User: What is the target?

Model: It is a secreted protein from Actinomycetes, or possibly one domain of that protein. Its binding site spans strands, neighbouring loops and a short helical stretch.

User: Here is the target sequence: MPAGTVSAAGAGTTTAGAVTADDTPPPAVEDFAYPEADRIFKERGIKLKSGDGHILLATCDSRPGLLEVNARGMSTTDPVGHGRFCFQVTGATGRLSLELPSVYGAKGNDYAVRVDMQTGTEAKSFDVQKNKWTPVGETADPQERVFTLLEITATA

And here is the starting design, a 67-residue minibinder: QSIEKAYFKFFIYMLAVDQGIKDFKDLSKKDIKKFERIFQKHKKLGYDPIKDSEELLEKIMKDFIKN

Here is the predicted structure of the unmutated complex.
């Protein structure tokens, strides 16, 4: 049933199948449900929705080149990680759809990383400095509003 | 808001978490003023919050604990 052809940008799945017709829609971003998302949410309080497999939650300090994202108020929902969430980034590009409330900073890696965040109905994007701590969300907002992280994109 | 102020806020949030303060809303005005004094001290010593963010954070946290 699944074929190796994909659909338009945004949400989608990689399909692999026996037959792909010439009337396929424009290329789309690969998008897979994040494995074990319910368990991870129960353990860490982060909702990992979907992605292309190139941005994956990892144990902080386990290897060089991890992207780090910091959320506050996680003492109950993330008792082990204390609001530190680290990601391994691979490939030429990567995308991860998620929900992590109260993000206030990040530490970049060698990728050009952008975080897409939301406060109330307002959306904002922040570029994370390569290999440096970068204020994002609440700490980067003159009004000190609380932001939820909704998407990470990375380009080599 | 200045880029420097954004880094000041980020660093104080990081300190609060490192010290086991469960929510930074519990950080007192006294602690905020102490942190600001230490932050400005290291800036005057030549540390740039943007370029030296990793080293500066480490030094501020160490200095905050000692004082």
């Amino acid at each position: 049933m699944p074929a190796g052809t994909v659909s338009a940008a945004g949400a989608g799945t990689t399909t692999a199948g026996a037959v792909t017709a010439d009337d396929t829609p424009p290329p789309a971003v690969e998008d897979f449900a994040y494995p074990e998302a319910d368990r991870i949410f129960k353990e860490r309080g982060i909702k990992l929705k979907s992605g292309d497999g190139h941005i994956l939650l990892a144990t902080c300090d386990s290897r060089p080149g991890l992207l780090e994202v910091n959320a506050r108020g996680m003492s109950t929902t993330d008792p082990v990680g204390h609001g530190r969430f680290c990601f391994q980034v691979t490939g030429a590009t990567g995308r991860l759809s998620l929900e992590l409330p109260s993000v206030y900073g990040a530490k970049g890696n060698d990728y050009a990383v952008r975080v897409d965040m939301q406060t109330g109905t307002e959306a904002k994007s922040f570029d994370v400095q390569k290999n440096k701590w970068t204020p994002v969300g609440e700490t980067a907002d003159p009004q000190e509003r609380v932001f939820t992280l909704l998407e990470i994109t990375a380009t080599a | 808001q200045s880029i420097e102020k954004a880094y000041f806020k980020f660093f104080i949030y990081m300190l609060a978490v490192d010290q086991g303060i469960k929510d930074f809303k519990d950080l007192s005005k006294k602690d905020i003023k102490k942190f600001e004094r230490i932050f400005q001290k290291h800036k005057k010593l030549g540390y740039d919050p943007i370029k030296d963010s990793e080293e500066l954070l480490e030094k501020i946290m160490k200095d905050f604990i000692k004082n």

How should I take the results of swaps in this binder?

Model: All structures and outcomes here come from a structural model, so they are plausible predictions that no measurement has verified. Each design is compared with the best so far, the working design.

User: What happens with phenylalanine 10 to histidine, in helix 1, plus aspartate 23 to isoleucine, in a loop?

Model: The design ranks lower. Phe10 lies against the target's Tyr104, Gly105, Trp133, Pro135 and Thr139. Histidine keeps most of these and hydrogen-bonds to the target's Asn70, but loses Thr139. Position 23 makes no lasting contact either way. A polar ring may suit this largely hydrophobic patch poorly, though either swap could be responsible.

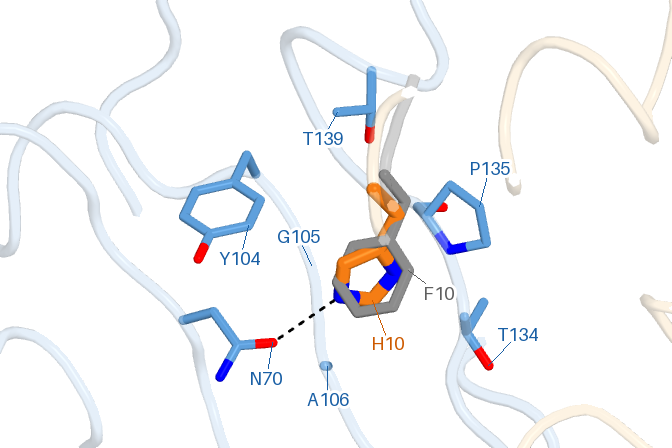
Phenylalanine 10 to histidine near the target's Asn70, Tyr104 and Pro135, with the old side chain gray, the new one orange and target residues blue. Dashes in these pictures mark polar contacts in a single prediction; some don't hold up in repeat predictions, and the text doesn't count them.

User: And glutamate 54 to isoleucine, in helix 3?

Model: Predicted affinity falls sharply. Glu54 forms a salt bridge with the target's Lys107, which isoleucine cannot do. The variant has no reliable predicted placement, so blaming the lost charge pair is an inference.

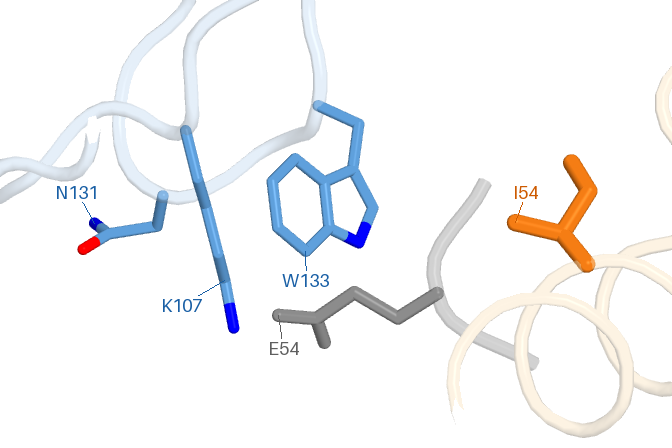
Glutamate 54 to isoleucine, laid onto the earlier design's pose, near the target's Lys107 and Trp133.

User: What about phenylalanine 10 to tryptophan?

Model: This is predicted to diminish binding greatly. No dependable bound arrangement emerges. The double ring may be too bulky for the space between the target's Tyr104, Trp133 and Pro135.

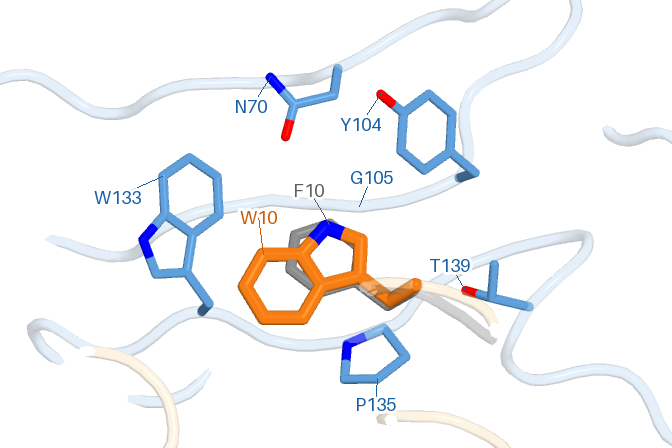
Phenylalanine 10 to tryptophan, with the target's Tyr104, Trp133 and Pro135.

User: Aspartate 23 to serine?

Model: Computed binding is essentially unchanged. Neither residue holds a lasting contact with the target, which probably explains the tolerance.

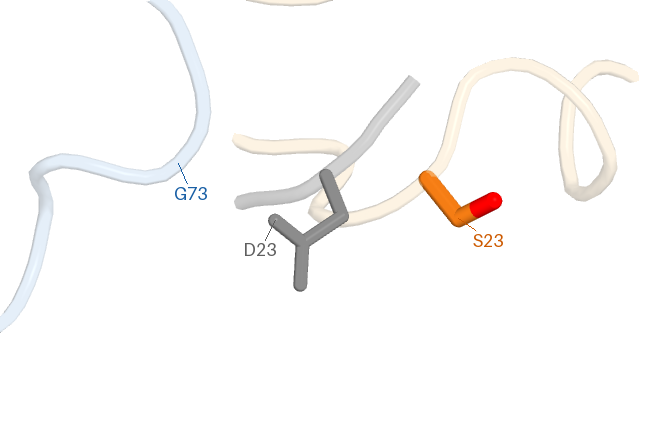
Aspartate 23 to serine, with the target's Gly73.

User: How does valine 17 to methionine, in helix 1, fare?

Model: It ranks higher and becomes the working design. Valine only grazes the target's His82 and Tyr104, whereas methionine rests against the target's Arg72. The longer nonpolar chain probably reaches surface that valine cannot.

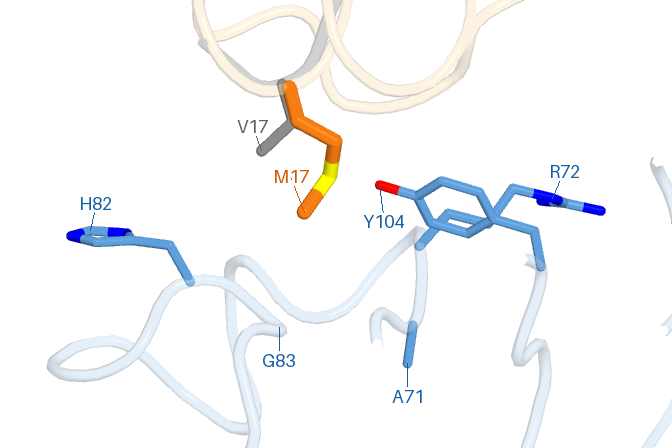
Valine 17 to methionine, with the target's Arg72, His82 and Tyr104.

User: What about glutamine 1 to glutamate, at the binder's tip?

Model: Computed binding goes down. Both residues touch the target's Pro142, but only glutamine hydrogen-bonds to the backbone of the target's Thr139. Glutamate lacks the amide hydrogen-bond donor, which may explain the loss.

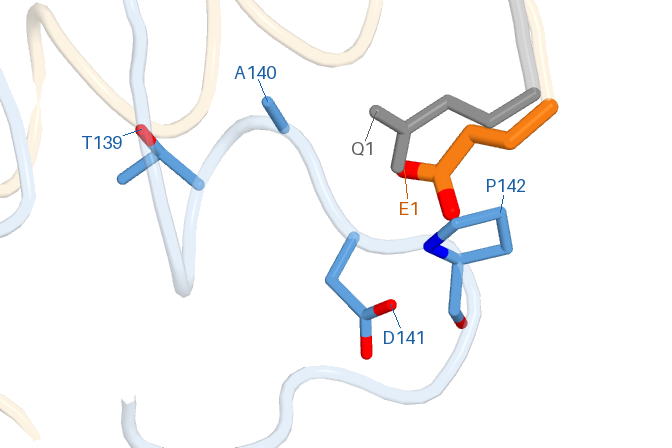
Glutamine 1 to glutamate, with the target's Thr139 and Pro142.

User: And methionine 17 to glutamine?

Model: Predicted affinity falls. Glutamine gives up the target's Arg72 and hydrogen-bonds to its Tyr104 and His82 backbone instead. Since polar groups must shed water to form such bonds, a nonpolar chain of similar length may be the better bargain.

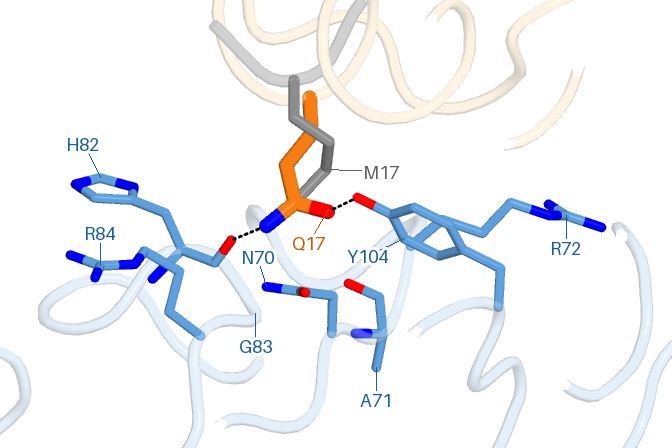
Methionine 17 to glutamine, with the target's Arg72, His82 and Tyr104.

User: Methionine 14 to lysine, also in helix 1?

Model: The ranking holds about level, so Met14 stays. Methionine touches the target's Tyr104 and Trp133. Lysine keeps Trp133, plausibly through its hydrocarbon stem, and brings its charge near the target's positive Arg84 with no evident net cost.

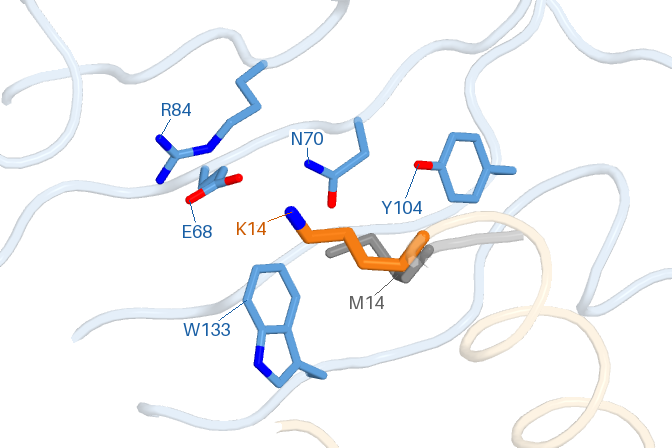
Methionine 14 to lysine, with the target's Arg84, Tyr104 and Trp133.

User: What does alanine 6 to leucine do in that helix?

Model: Computed binding goes down steeply. Ala6 sits against the target's Pro135, and with leucine the model cannot place the binder with confidence. There is probably room for only a small side chain.

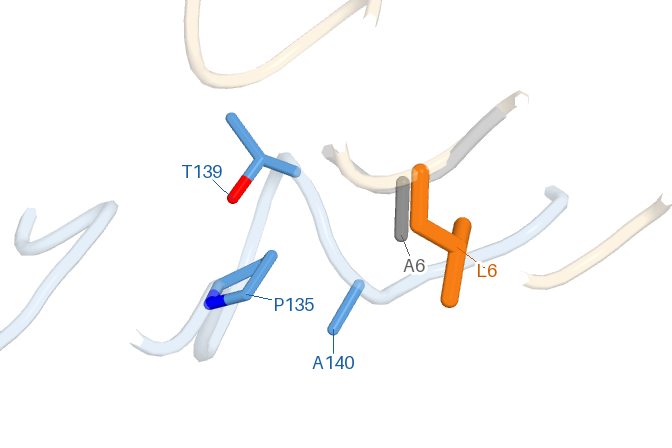
Alanine 6 to leucine, with the target's Pro135, Thr139 and Ala140.

User: What about glutamine 1 to asparagine with glutamate 54 to arginine?

Model: The pair ranks far lower. The shorter Asn1 loses hold of the target's Thr139 and Pro142. Arg54 reaches the target's Asn131 backbone, Lys132 and Trp133, but replaces the salt bridge to its Lys107 with neighbouring positive charges. Both swaps could contribute.

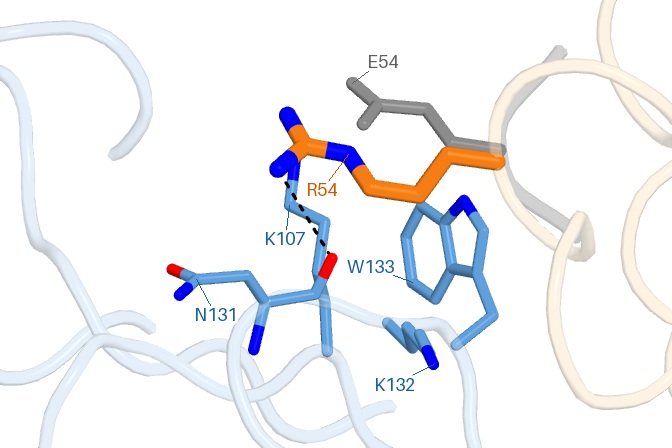
Glutamate 54 to arginine, with the target's Lys107, Asn131, Lys132 and Trp133.

User: And phenylalanine 10 to methionine?

Model: Predicted affinity stays about the same, and Phe10 remains. Methionine covers the same target patch and adds Thr134, although the binder's Lys9 loses a hydrogen bond. An aromatic ring appears optional if a flexible hydrophobic chain fills the space.

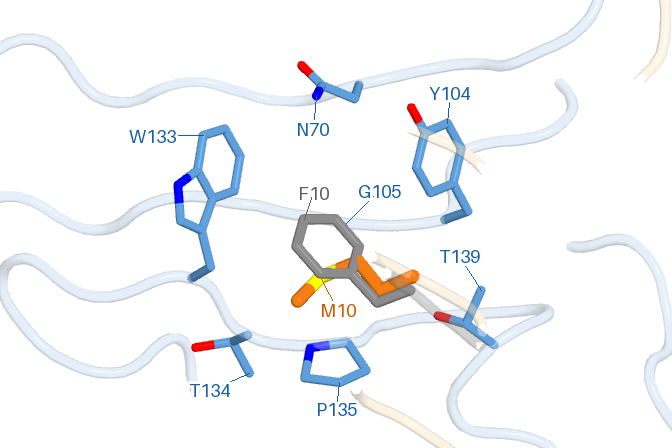
Phenylalanine 10 to methionine, with the target's Tyr104, Trp133, Thr134 and Pro135.

User: How about tyrosine 13 to arginine, in helix 1?

Model: This swap is predicted to boost binding and joins the working design. Tyrosine hydrogen-bonds to the target's Glu138. Arginine forms salt bridges with both Glu138 and the target's Glu144, while still lying against its Tyr104 and Thr139. That pairing apparently outweighs the like charge of the target's nearby Arg72.

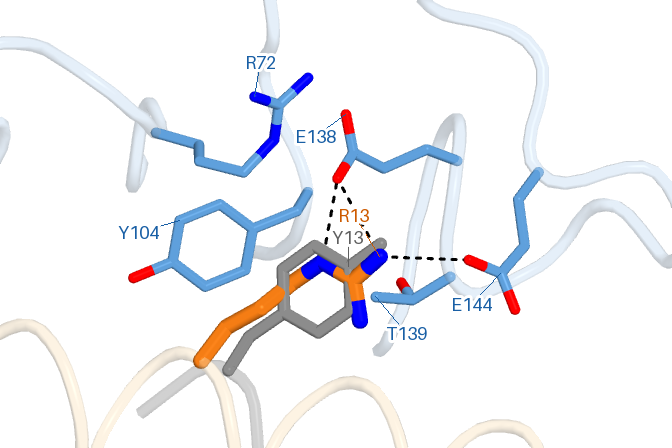
Tyrosine 13 to arginine, with the target's Arg72, Glu138 and Glu144.

User: Lysine 9 to isoleucine, in the same helix, together with arginine 13 to lysine?

Model: Predicted affinity falls a long way. Ile9 keeps the target's Thr139 but loses lysine's bonds to its Glu144 and Asp141 backbone. Lys13 pairs with the target's Glu138 but misses Glu144. The binder's Gln1 also detaches, while its Lys25 picks up Glu144. Weaker anchoring on this acidic patch is a likely cause, but the swaps cannot be separated.

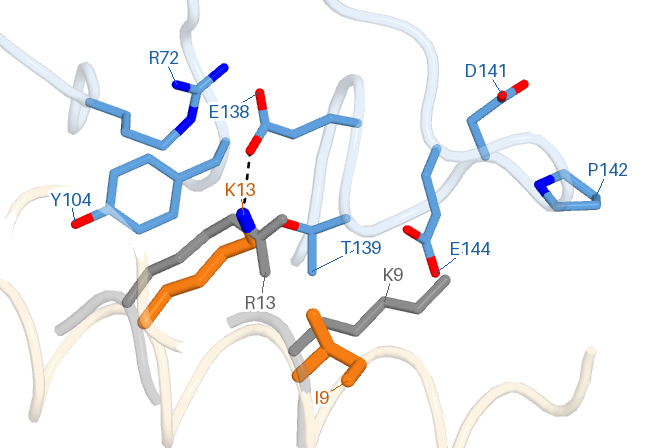
Lysine 9 to isoleucine and arginine 13 to lysine, with the target's Glu138, Asp141 and Glu144.

User: What about lysine 22 to arginine, in the loop after helix 1?

Model: It ranks about the same and is not kept. Both positive side chains merely brush the target's Gly73 and Ser75, so little changes.

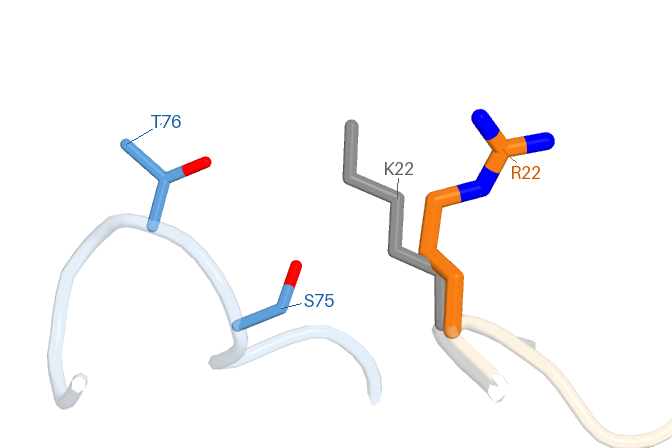
Lysine 22 to arginine, with the target's Ser75 and Thr76.

User: And arginine 13 to isoleucine?

Model: The swap is predicted to diminish binding. Isoleucine touches only the target's Tyr104, giving up the salt bridges to its Glu138 and Glu144. The binder's Met17 and Asp23 also lose contacts. A short nonpolar chain seems a poor match for these acids.

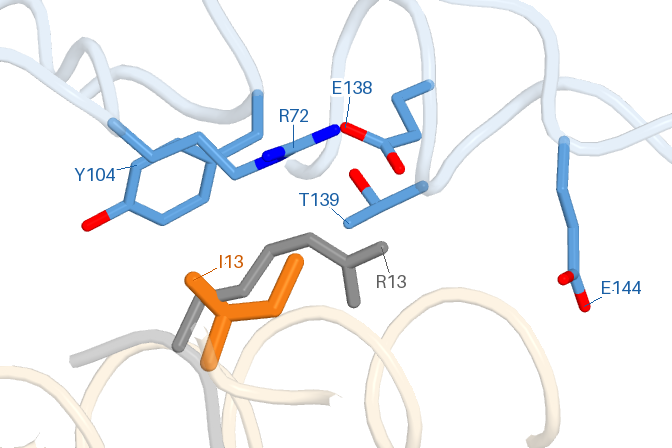
Arginine 13 to isoleucine, with the target's Tyr104, Glu138 and Glu144.

User: What happens with tyrosine 7 to leucine, in helix 1?

Model: Computed binding goes down sharply. Tyr7 hydrogen-bonds to the target's Gln129 and Trp133 backbone, and rests on its Trp133 and Pro135. Leucine retains only Pro135. New contacts from the binder's Phe10 and Phe11 apparently cannot replace the ring and its hydroxyl.

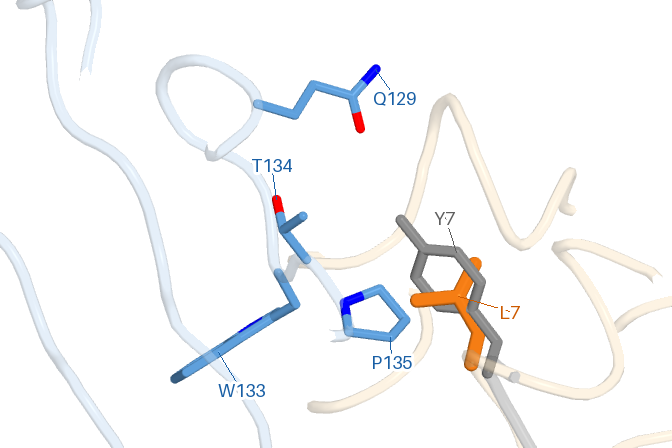
Tyrosine 7 to leucine, with the target's Gln129, Trp133 and Pro135.

User: Phenylalanine 10 to tyrosine?

Model: Computed binding hardly moves, so Phe10 stays. Tyrosine keeps most of the packing and adds hydrogen bonds to the target's Asn70 and Ala106 backbone. Meanwhile the binder's Asp23 and Phe24 let go of the target's Arg72, so gains and losses may cancel.

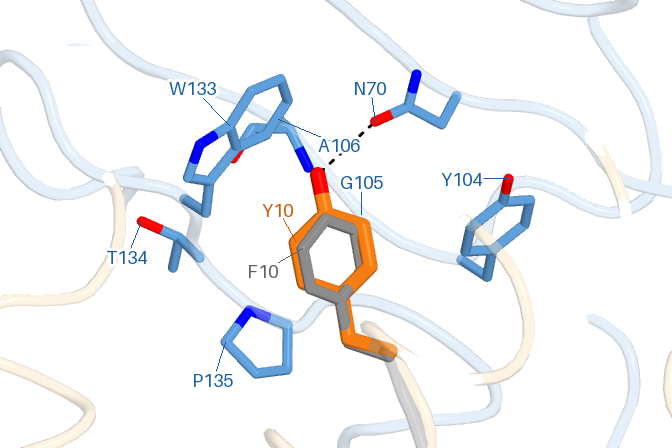
Phenylalanine 10 to tyrosine, with the target's Asn70, Tyr104 and Ala106.

User: What about lysine 51 to tyrosine plus serine 53 to histidine, in helix 3?

Model: This design ranks much lower. The backbone hydrogen bond from position 51 to the target's Lys132 disappears, and Tyr51 hardly meets that residue. His53 keeps serine's bond to the target's Trp133 backbone and adds contact with Lys132. The extra bulk may shift the binder, whose Phe10 leaves the target's Thr139, but neither swap is tested alone.

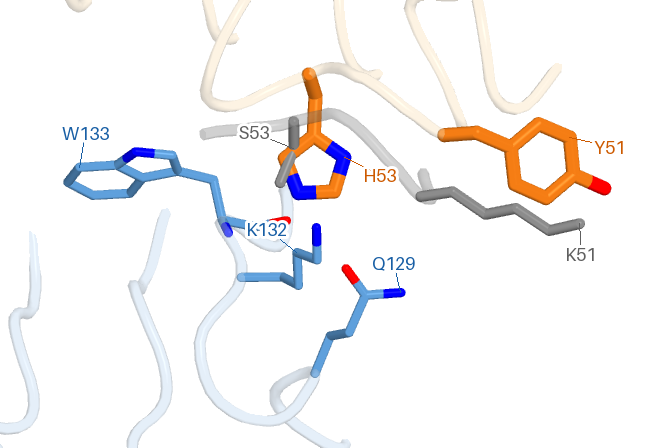
Lysine 51 to tyrosine and serine 53 to histidine, with the target's Gln129, Lys132 and Trp133.

User: And lysine 22 to aspartate with isoleucine 50 to lysine, both in loops?

Model: Predicted affinity rises, and both swaps are kept. Where Lys22 only skims the target, Asp22 settles against its Gly73 to Ser75 loop, hydrogen-bonding along the backbone and to Ser75. A short carboxylate is well suited to accepting such bonds. Lys50 rests on the target's Gln129, which isoleucine scarcely reaches. The binder's Asp23 and Phe24 lose the target's Arg72, and the net gain belongs to the pair.

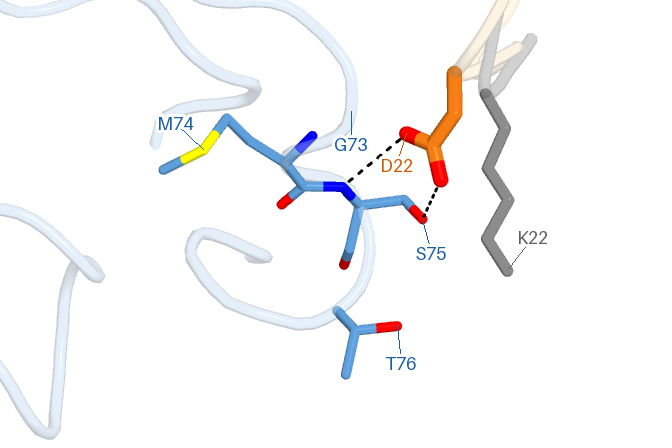
Lysine 22 to aspartate, with the target's Gly73, Met74 and Ser75.

User: Which design is best overall?

Model: That one, which ranks far higher than the start and has a confidently predicted interface. It carries valine 17 to methionine, tyrosine 13 to arginine, lysine 22 to aspartate and isoleucine 50 to lysine.

Its sequence is: QSIEKAYFKFFIRMLAMDQGIDDFKDLSKKDIKKFERIFQKHKKLGYDPKKDSEELLEKIMKDFIKN

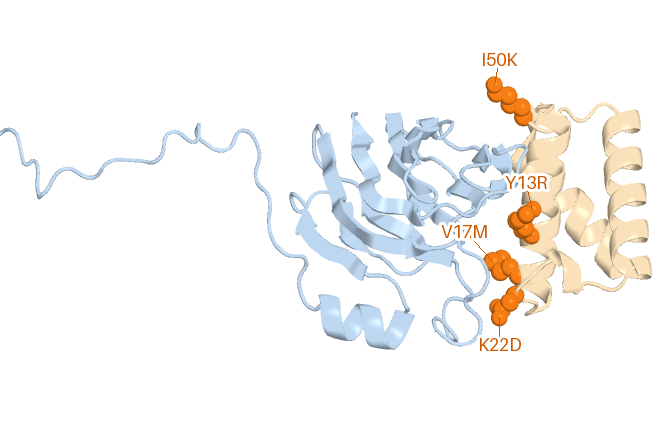
The whole final complex, with the target pale blue, the binder pale orange and side chains that differ from the start as orange spheres.

User: So what does this target want from a binder?

Model: Around the target's Tyr104, Trp133 and Pro135, the predictions favor a closely fitted helix: small Ala6, hydrogen-bonding Tyr7, and phenylalanine, methionine or tyrosine at 10. They favor a long nonpolar chain at binder position 17, which ends up against the target's His82 and Arg84.

Around this core, they favor complementary charges, with Arg13 and probably Lys9 facing the target's Glu138 and Glu144, and Glu54 facing its Lys107. Gln1 supplies a useful hydrogen bond, and Asp22 and Lys50 are favored as a pair. Positions 14 and 23 show some tolerance.

The predictions argue against leucine at 6 or 7, tryptophan at 10, glutamine at 17, glutamate at 1 and enlarging 51 and 53 together. They also disfavor trading the salt bridges at 13 or 54 for a nonpolar side chain.